Redesigning a minibinder against a DinB-like protein

The target was a DinB-like domain-containing protein from Chloroflexota.

Target sequence: MRKLEVLNLINEKWSQLHQAVGSIPNYIMDSPGTEGLWSTTDTLKHVAGWDEEVIEIVRTYIESGMKKEDAGAGQINDRLLKDRKDMDADHAWTHFQATHQSLISYLKSLPKHVFDSESYTGYWIGCLVPQHYKDHTQDLGTIIASL

Starting binder sequence: MRELFRRLFDRVDSVFGRFARRRRLTRDLEDAFFHLFARLIQMLSDEESFDKNFDSAEELIDEYEKEAEQ

Backbone model:
């Protein structure tokens, strides 16, 4: 039951983000030009990168018991964009969809206890992942409203 | 423990939603989001340092809440 709830929540919040990106005209995908703000293309890269990072966080914990350390979040975010620096909007869009499929496929393969609401892995996949999608959907929503 | 996490998580949701709705969800705030969330998860995994992790998480949330009100 909890496993299905988490998978449904992830799919729901991802689908909302997917729809938000799909509402942004192609010629705006690499905007804005303001310092410190994400382009829509960068948002796709960033979210896709974190989908892959969450797979590794969960896998590492299951295989070794090692939890992700607090330090280095900014370095991870920088690395995720650097690794994807050459993706244009179309490539980032395809990548964003592919990483979602990878995340869902991986999570479906895991035993139910990984999804427990009071477990390390359960907080990553049941709380952080859908919240991350929600925040970016809201951010893109303000772009859409200004068009 | 579960209830305390939910309350802190609801505050995180509110704060970062305010930044997002004002188009102020910057790269630095994404760094802060993952840092804060990792801190919240640490509360659940180390009962001996629960009070320290809880206080630390509240201080960070307070700081971002104050910034979001500007």
């Amino acid at each position: 039951m909890r496993k299905l709830e988490v998978l449904n929540l992830i799919n729901e919040k991802w689908s909302q983000l997917h729809q938000a990106v799909g509402s942004i005209p192609n010629y705006i995908m690499d905007s804005p030009g303001t310092e410190g703000l994400w382009s829509t293309t960068d948002t796709l890269k960033h979210v896709a990168g974190w989908d892959e990072e969450v797979i590794e966080i969960v896998r590492t914990y299951i295989e070794s018991g090692m939890k992700k350390e607090d330090a280095g979040a900014g370095q991870i975010n920088d690395r995720l964009l650097k690794d994807r620096k050459d993706m244009d909007a179309d490539h980032a869009w395809t990548h964003f969809q592919a990483t979602h499929q990878s995340l869902i496929s991986y999570l479906k393969s895991l035993p139910k206890h990984v999804f427990d609401s009071e477990s390390y892995t359960g907080y990553w996949i049941g709380c952080l992942v859908p919240q991350h999608y929600k925040d970016h959907t809201q951010d893109l929503g303000t772009i859409i409203a200004s068009l | 423990m579960r209830e305390l996490f939910r309350r802190l998580f609801d505050r995180v949701d509110s704060v970062f939603g305010r930044f997002a709705r004002r188009r102020r969800l910057t790269r630095d705030l994404e760094d802060a989001f993952f840092h804060l969330f990792a801190r919240l998860i640490q509360m659940l995994s180390d009962e001996e340092s629960f009070d320290k992790n809880f206080d630390s998480a509240e201080e960070l949330i307070d700081e971002y809440e104050k910034e979001a009100e500007q």

All structures and outcomes here were computed predictions, not laboratory measurements.

The first variant made the replacement H35->D in the binder's second helix, where the histidine had hydrogen-bonded to the target's D70. Predicted affinity rose, and this design became the incumbent, the basis for the next replacement. The aspartate only grazed target D70, G72 and A73, while binder R27 gained contact with target G36. These small changes did not readily explain the gain.

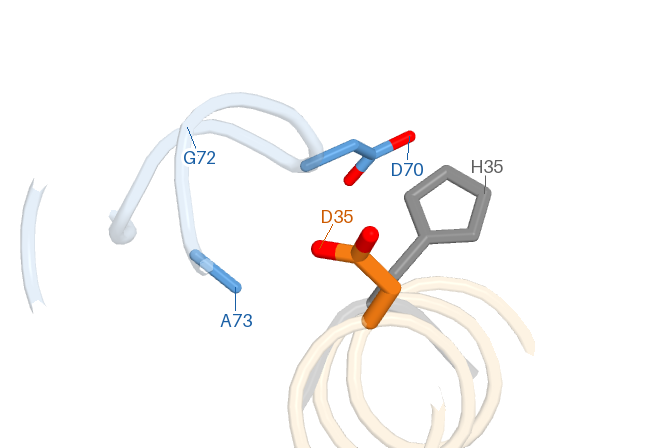
H35->D near target D70, G72 and A73, with the old side chain gray, the new one orange and target residues blue. In every panel, a dashed line is a polar contact in that particular model; the discussion ignores those that don't recur across predictions.

F37->K replaced a second-helix phenylalanine that lay against the target's C127, L128 and Q131. It was computed to be unfavorable and was dropped. The lysine hydrogen-bonded to Q131 and formed a salt bridge with target D135, but it left C127 and the binder shifted. The polar bonds probably did not repay the lost packing.

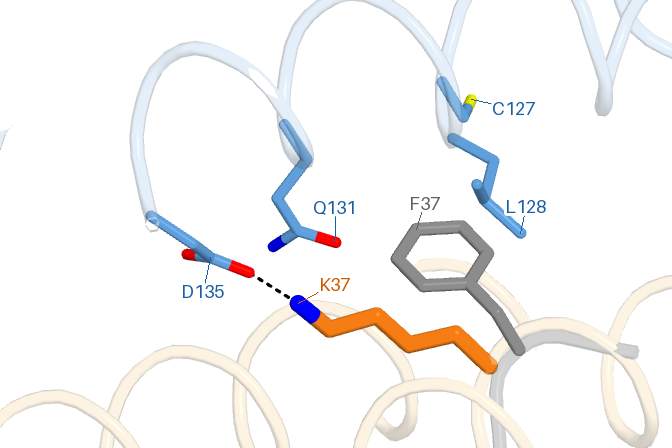
F37->K with target C127, L128, Q131 and D135.

In the loop between the binder's helices, L25->M changed a leucine that touched target D135 and D139. The replacement was predicted to be harmless but no better, so the incumbent stayed. Methionine kept those contacts and a backbone hydrogen bond to D139, suggesting that a similar hydrophobic side chain could do the same job.

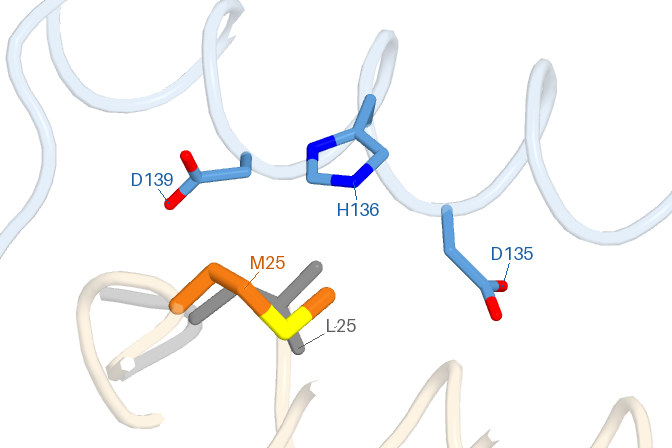
L25->M beside target D135, H136 and D139.

R27->L, at the start of the binder's second helix, removed an arginine that rested on target G36 and W38 and paired with D42. Predicted affinity fell, and arginine was retained. Leucine preserved the W38 contact and a backbone hydrogen bond to G36, but could not form the salt bridge, a likely part of the cost.

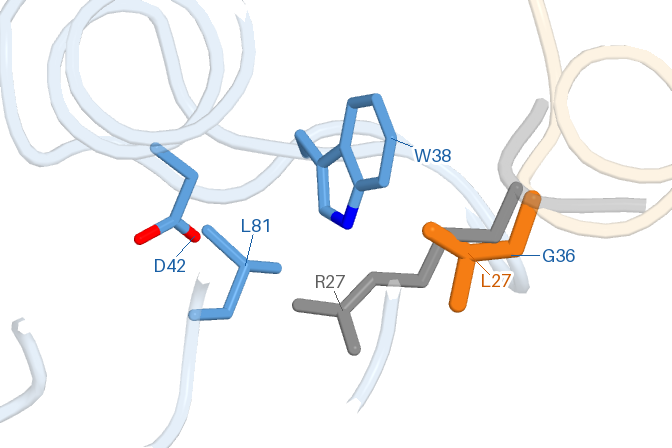
R27->L with target G36, W38, D42 and L81.

F37->G stripped away the binder's ring from target C127, L128 and Q131. This was computed to be strongly unfavorable and was discarded. The binder could no longer be placed reliably on the target. Glycine offers no side chain for packing and tends to destabilize helices, and either effect may have mattered.

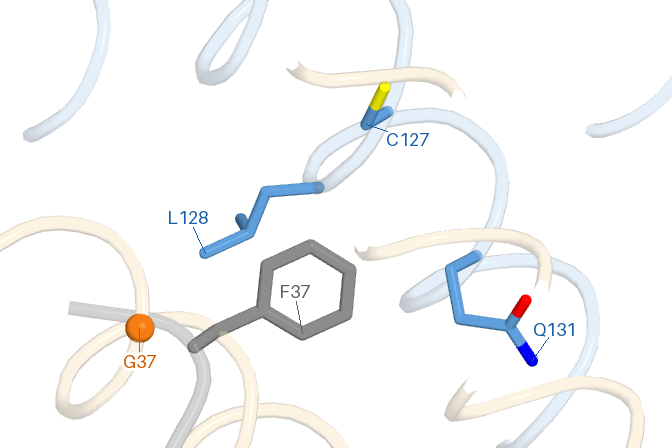
F37->G laid onto the earlier design's pose, with target C127, L128 and Q131.

F37->E put an acid at the same binder position, in place of the ring that covered target C127, L128 and Q131. The modelled interface deteriorated sharply, and the incumbent stood. Glutamate lost that packing and sat near the target's D135, and the binder shifted. Repulsion between like charges probably compounded the loss of hydrophobic contact.

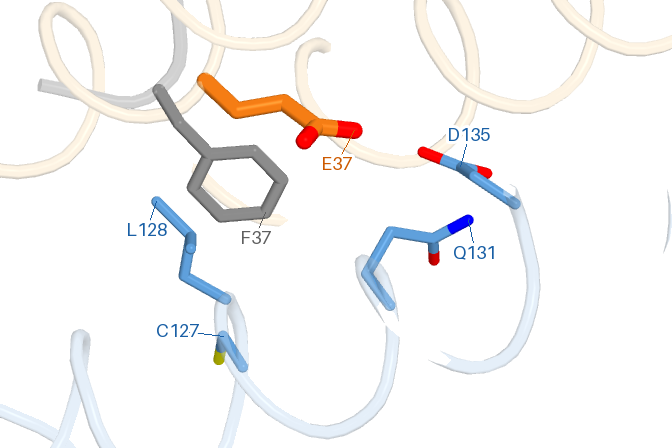
F37->E with target C127, L128, Q131 and D135.

T26->L altered a binder loop residue that only brushed target G36, L37 and W38. It was predicted to be very harmful and was not kept. No dependable bound arrangement emerged. The threonine's faint contacts did not explain so large an effect, though it may have shaped the turn or capped the second helix, as threonines often do.

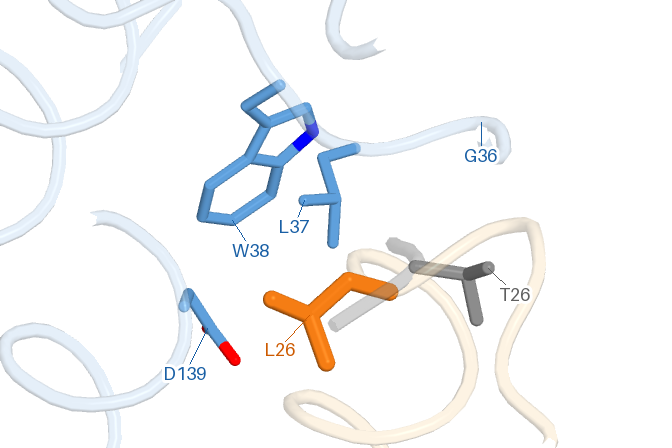
T26->L near target G36, L37, W38 and D139.

L44->A shortened a side chain in the binder's second helix that leaned on the target's Y123. Predicted affinity rose greatly, making this variant the incumbent. Alanine still touched Y123, and binder R23 gained contact with target L37, although first-helix residues F5, F9 and D13 gave up some interactions. The smaller residue may have let the helices settle more comfortably, but the contacts alone did not account for the size of the gain.

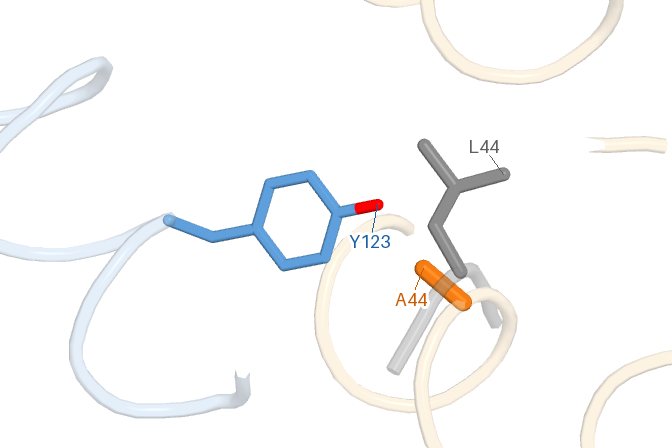
L44->A beside target Y123.

The next variant combined L25->Y, E30->P and A38->D. Binder L25 had contacted target W38 and D135, binder E30 had hydrogen-bonded to target H46, H132 and H136, and binder A38 had touched target D70 and W124. The modelled interface deteriorated severely, and none was kept. Tyrosine lay against target H136 and D139, proline lost the bonds to the histidines, and aspartate paired with target K68 while approaching the like-charged D70. A proline inside a helix was a plausible culprit, but the effects could not be separated.

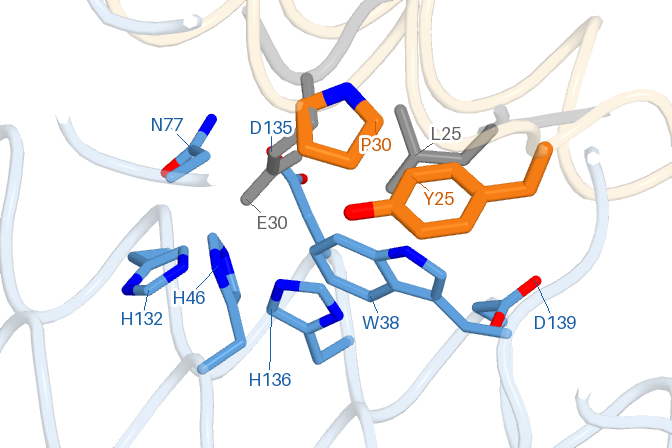
E30->P and L25->Y with target W38, H46, H132, D135, H136 and D139.

A38->I enlarged the binder alanine that sat against target D70 and W124. It was computed to be unfavorable, so alanine remained. Isoleucine kept W124 but lost D70, and contacts along the binder's first helix rearranged. The site probably had little room for a branched side chain.

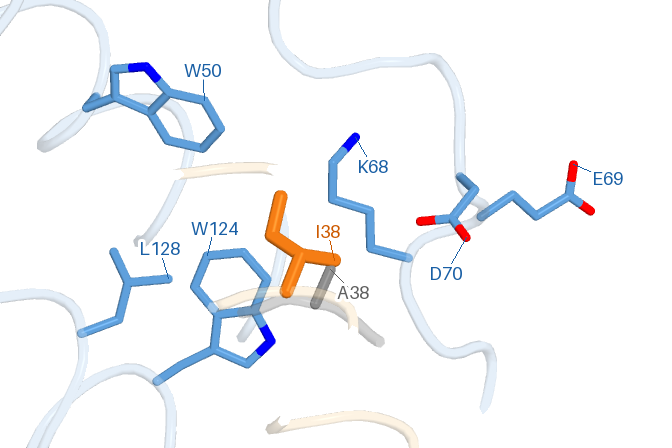
A38->I among target W50, K68, D70, W124 and L128.

F33->A, F34->K and A38->E came together. Binder F33 had touched target Q131, binder F34 had nestled among target W50, L128 and H132, and the alanine had met target D70 and W124. Predicted affinity fell, leaving the incumbent in place. In the shifted complex, A33 had no steady partner, K34 left L128 but hydrogen-bonded to H132, and E38 formed a salt bridge with target K68. Lost aromatic packing may have outweighed the polar gains, though no single replacement could be blamed.

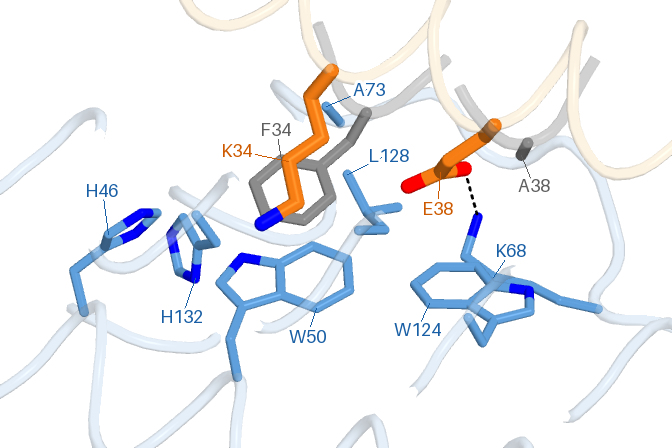
F34->K and A38->E with target W50, K68, A73, W124, L128 and H132.

R23->F changed a binder loop arginine that lay along target L37, T142 and I143, hydrogen-bonded to the backbone of W38 and formed a salt bridge with D139. The replacement was predicted to be very harmful and was rejected. Phenylalanine found no lasting contact, suggesting that this site depended on arginine's reach and charged tip more than on bulk.

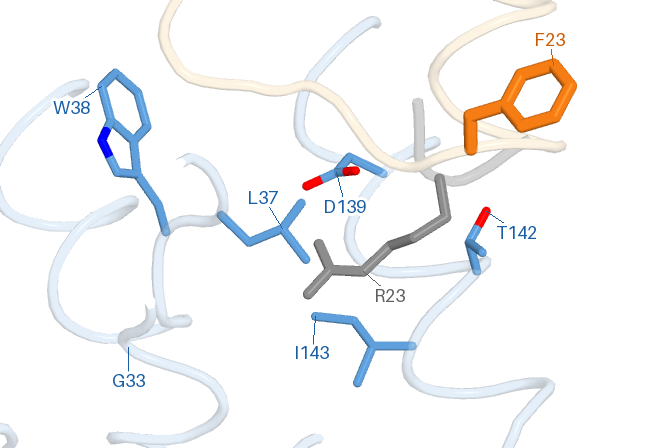
R23->F with target L37, W38, D139, T142 and I143.

R24->A trimmed the neighboring binder arginine, which had only glancing contact with target L37. Predicted affinity fell steeply, and the incumbent held. Alanine made no stable contact, and binder A20 lost target D135 and D139. The cause was unclear, but may have been an indirect change in the loop's shape or charge.

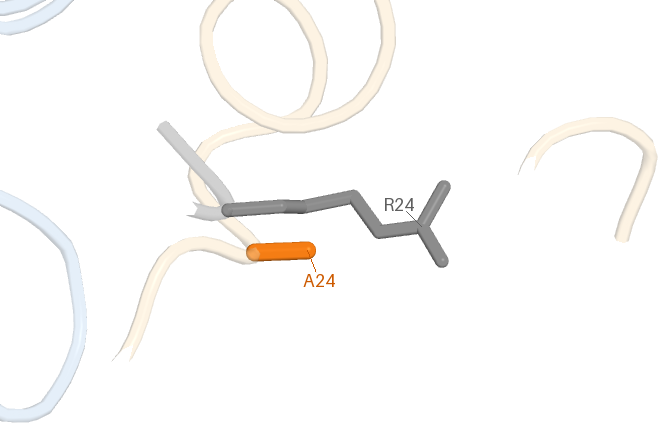
R24->A, with no target residue close enough to be drawn.

R23->H put histidine in place of the binder arginine that engaged target L37, W38, D139, T142 and I143. The modelled interface deteriorated, and arginine stayed. Histidine merely skimmed T142. Like phenylalanine, it probably lacked the length and dependable positive charge to hold D139 and the W38 backbone.

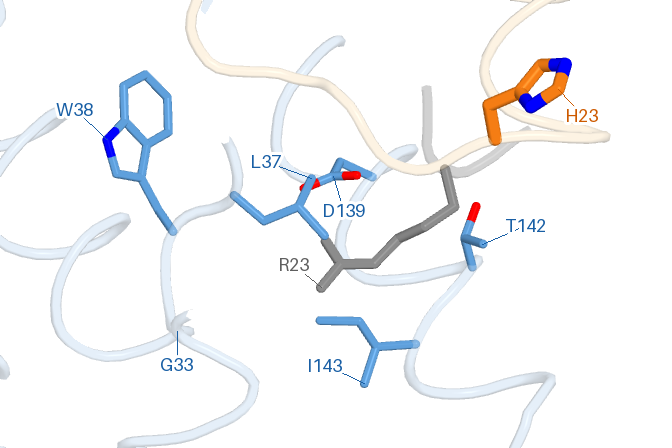
R23->H with target L37, W38, D139, T142 and I143.

Another variant joined A20->V, F37->R and Q42->H. In the binder's first helix, A20 had touched target D135, Q138 and D139. In the second, F37 had covered target C127 and L128, and Q42 had scarcely reached target K67, K68 and D70. The combination was computed to be favorable and became the incumbent. Valine kept Q138, arginine lay along target L128 and Q131 and formed a salt bridge with D135, and histidine settled against K67 and D70 with a hydrogen bond to the K68 backbone. Since lysine at binder position 37 had also reached D135 without benefit, that bridge alone was an unlikely explanation, and the credit belonged to the set.

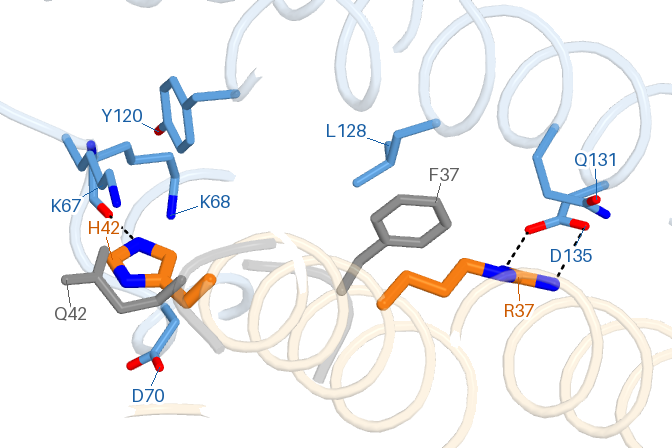
F37->R and Q42->H with target K67, K68, D70, L128, Q131 and D135.

R2->H changed a residue at the start of the binder's first helix that touched target E118. Predicted affinity was essentially unchanged, and the replacement was not adopted. Histidine kept E118, added target S117 and hydrogen-bonded to target Y123. Extra contacts at this end of the helix apparently counted for little.

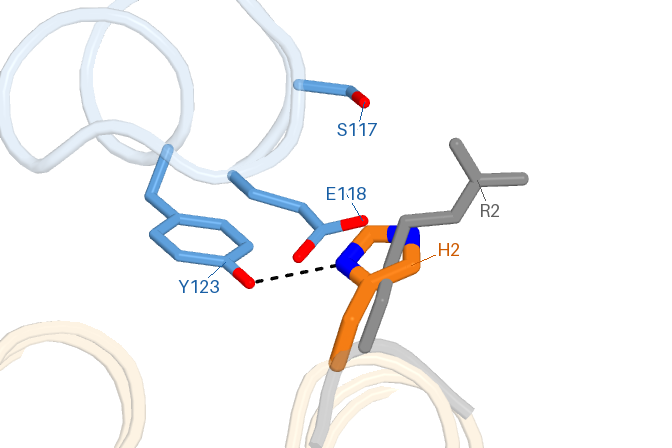
R2->H beside target S117, E118 and Y123.

D13->W, R27->F and R37->D were made together. Binder D13 had hydrogen-bonded to target Q131 and paired with K134, binder R27 had rested on target W38, and binder R37 had engaged target L128, Q131 and D135. The set was computed to be strongly unfavorable and was dropped. Tryptophan touched Q131 and D135 without the old polar bonds, phenylalanine lay on target G36 and W38, and aspartate kept only L128. The lost salt bridges probably contributed, in line with the earlier result for an acid at position 37, but no replacement was isolated.

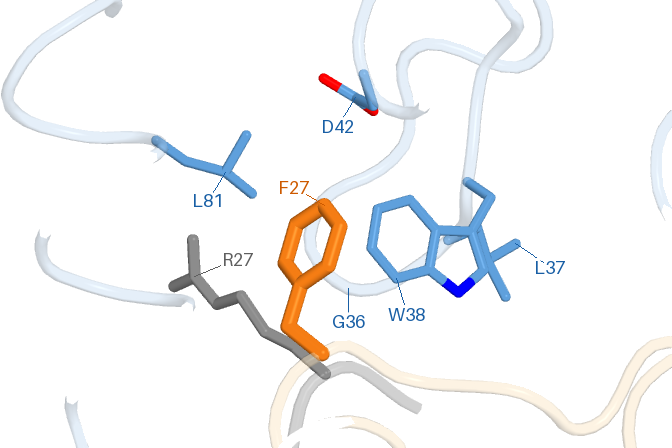
R27->F with the old binder laid onto the new pose, near target G36, L37, W38, D42 and L81.

The best design overall carried A20->V, H35->D, F37->R, Q42->H and L44->A. Its interface was modelled with confidence, and its predicted binding was far better than that of the starting design.

Final binder sequence: MRELFRRLFDRVDSVFGRFVRRRRLTRDLEDAFFDLRARLIHMASDEESFDKNFDSAEELIDEYEKEAEQ

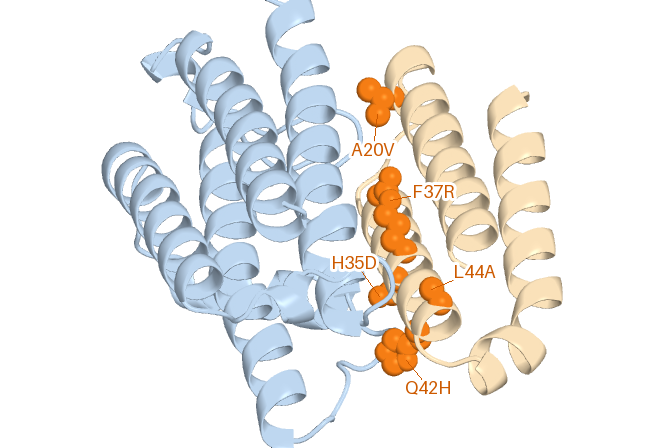
The whole final complex, with the target pale blue, the binder pale orange and side chains that differ from the start as orange spheres.

The predictions favored a binder with a hydrophobic center. In the final model, binder F34 sat among target W50, W124, L128 and H132, binder I41 met target Y120, Y123, W124 and L128, and binder F5 and F9 covered the area around target C127. Beside these large residues, small ones did better: alanine was preferred to leucine at binder position 44 and to isoleucine at 38.

Around that center, the predictions favored polar binder residues. Aspartate at 35 ended up hydrogen-bonded to the backbone of target G72 and A73. Position 37 suited phenylalanine or, together with V20 and H42, an arginine that could lie on target L128 and reach D135. In and beside the binder's loop, arginine was favored at 23, 24 and 27 and threonine at 26, while 25 accepted leucine or methionine.

The predictions argued against glycine, lysine or an acid at binder position 37 and, from combined replacements only, against proline at 30 or losing the rings at 33 and 34. They also cautioned against treating lightly contacting loop residues as free to change, or expecting a new salt bridge to make up for lost packing.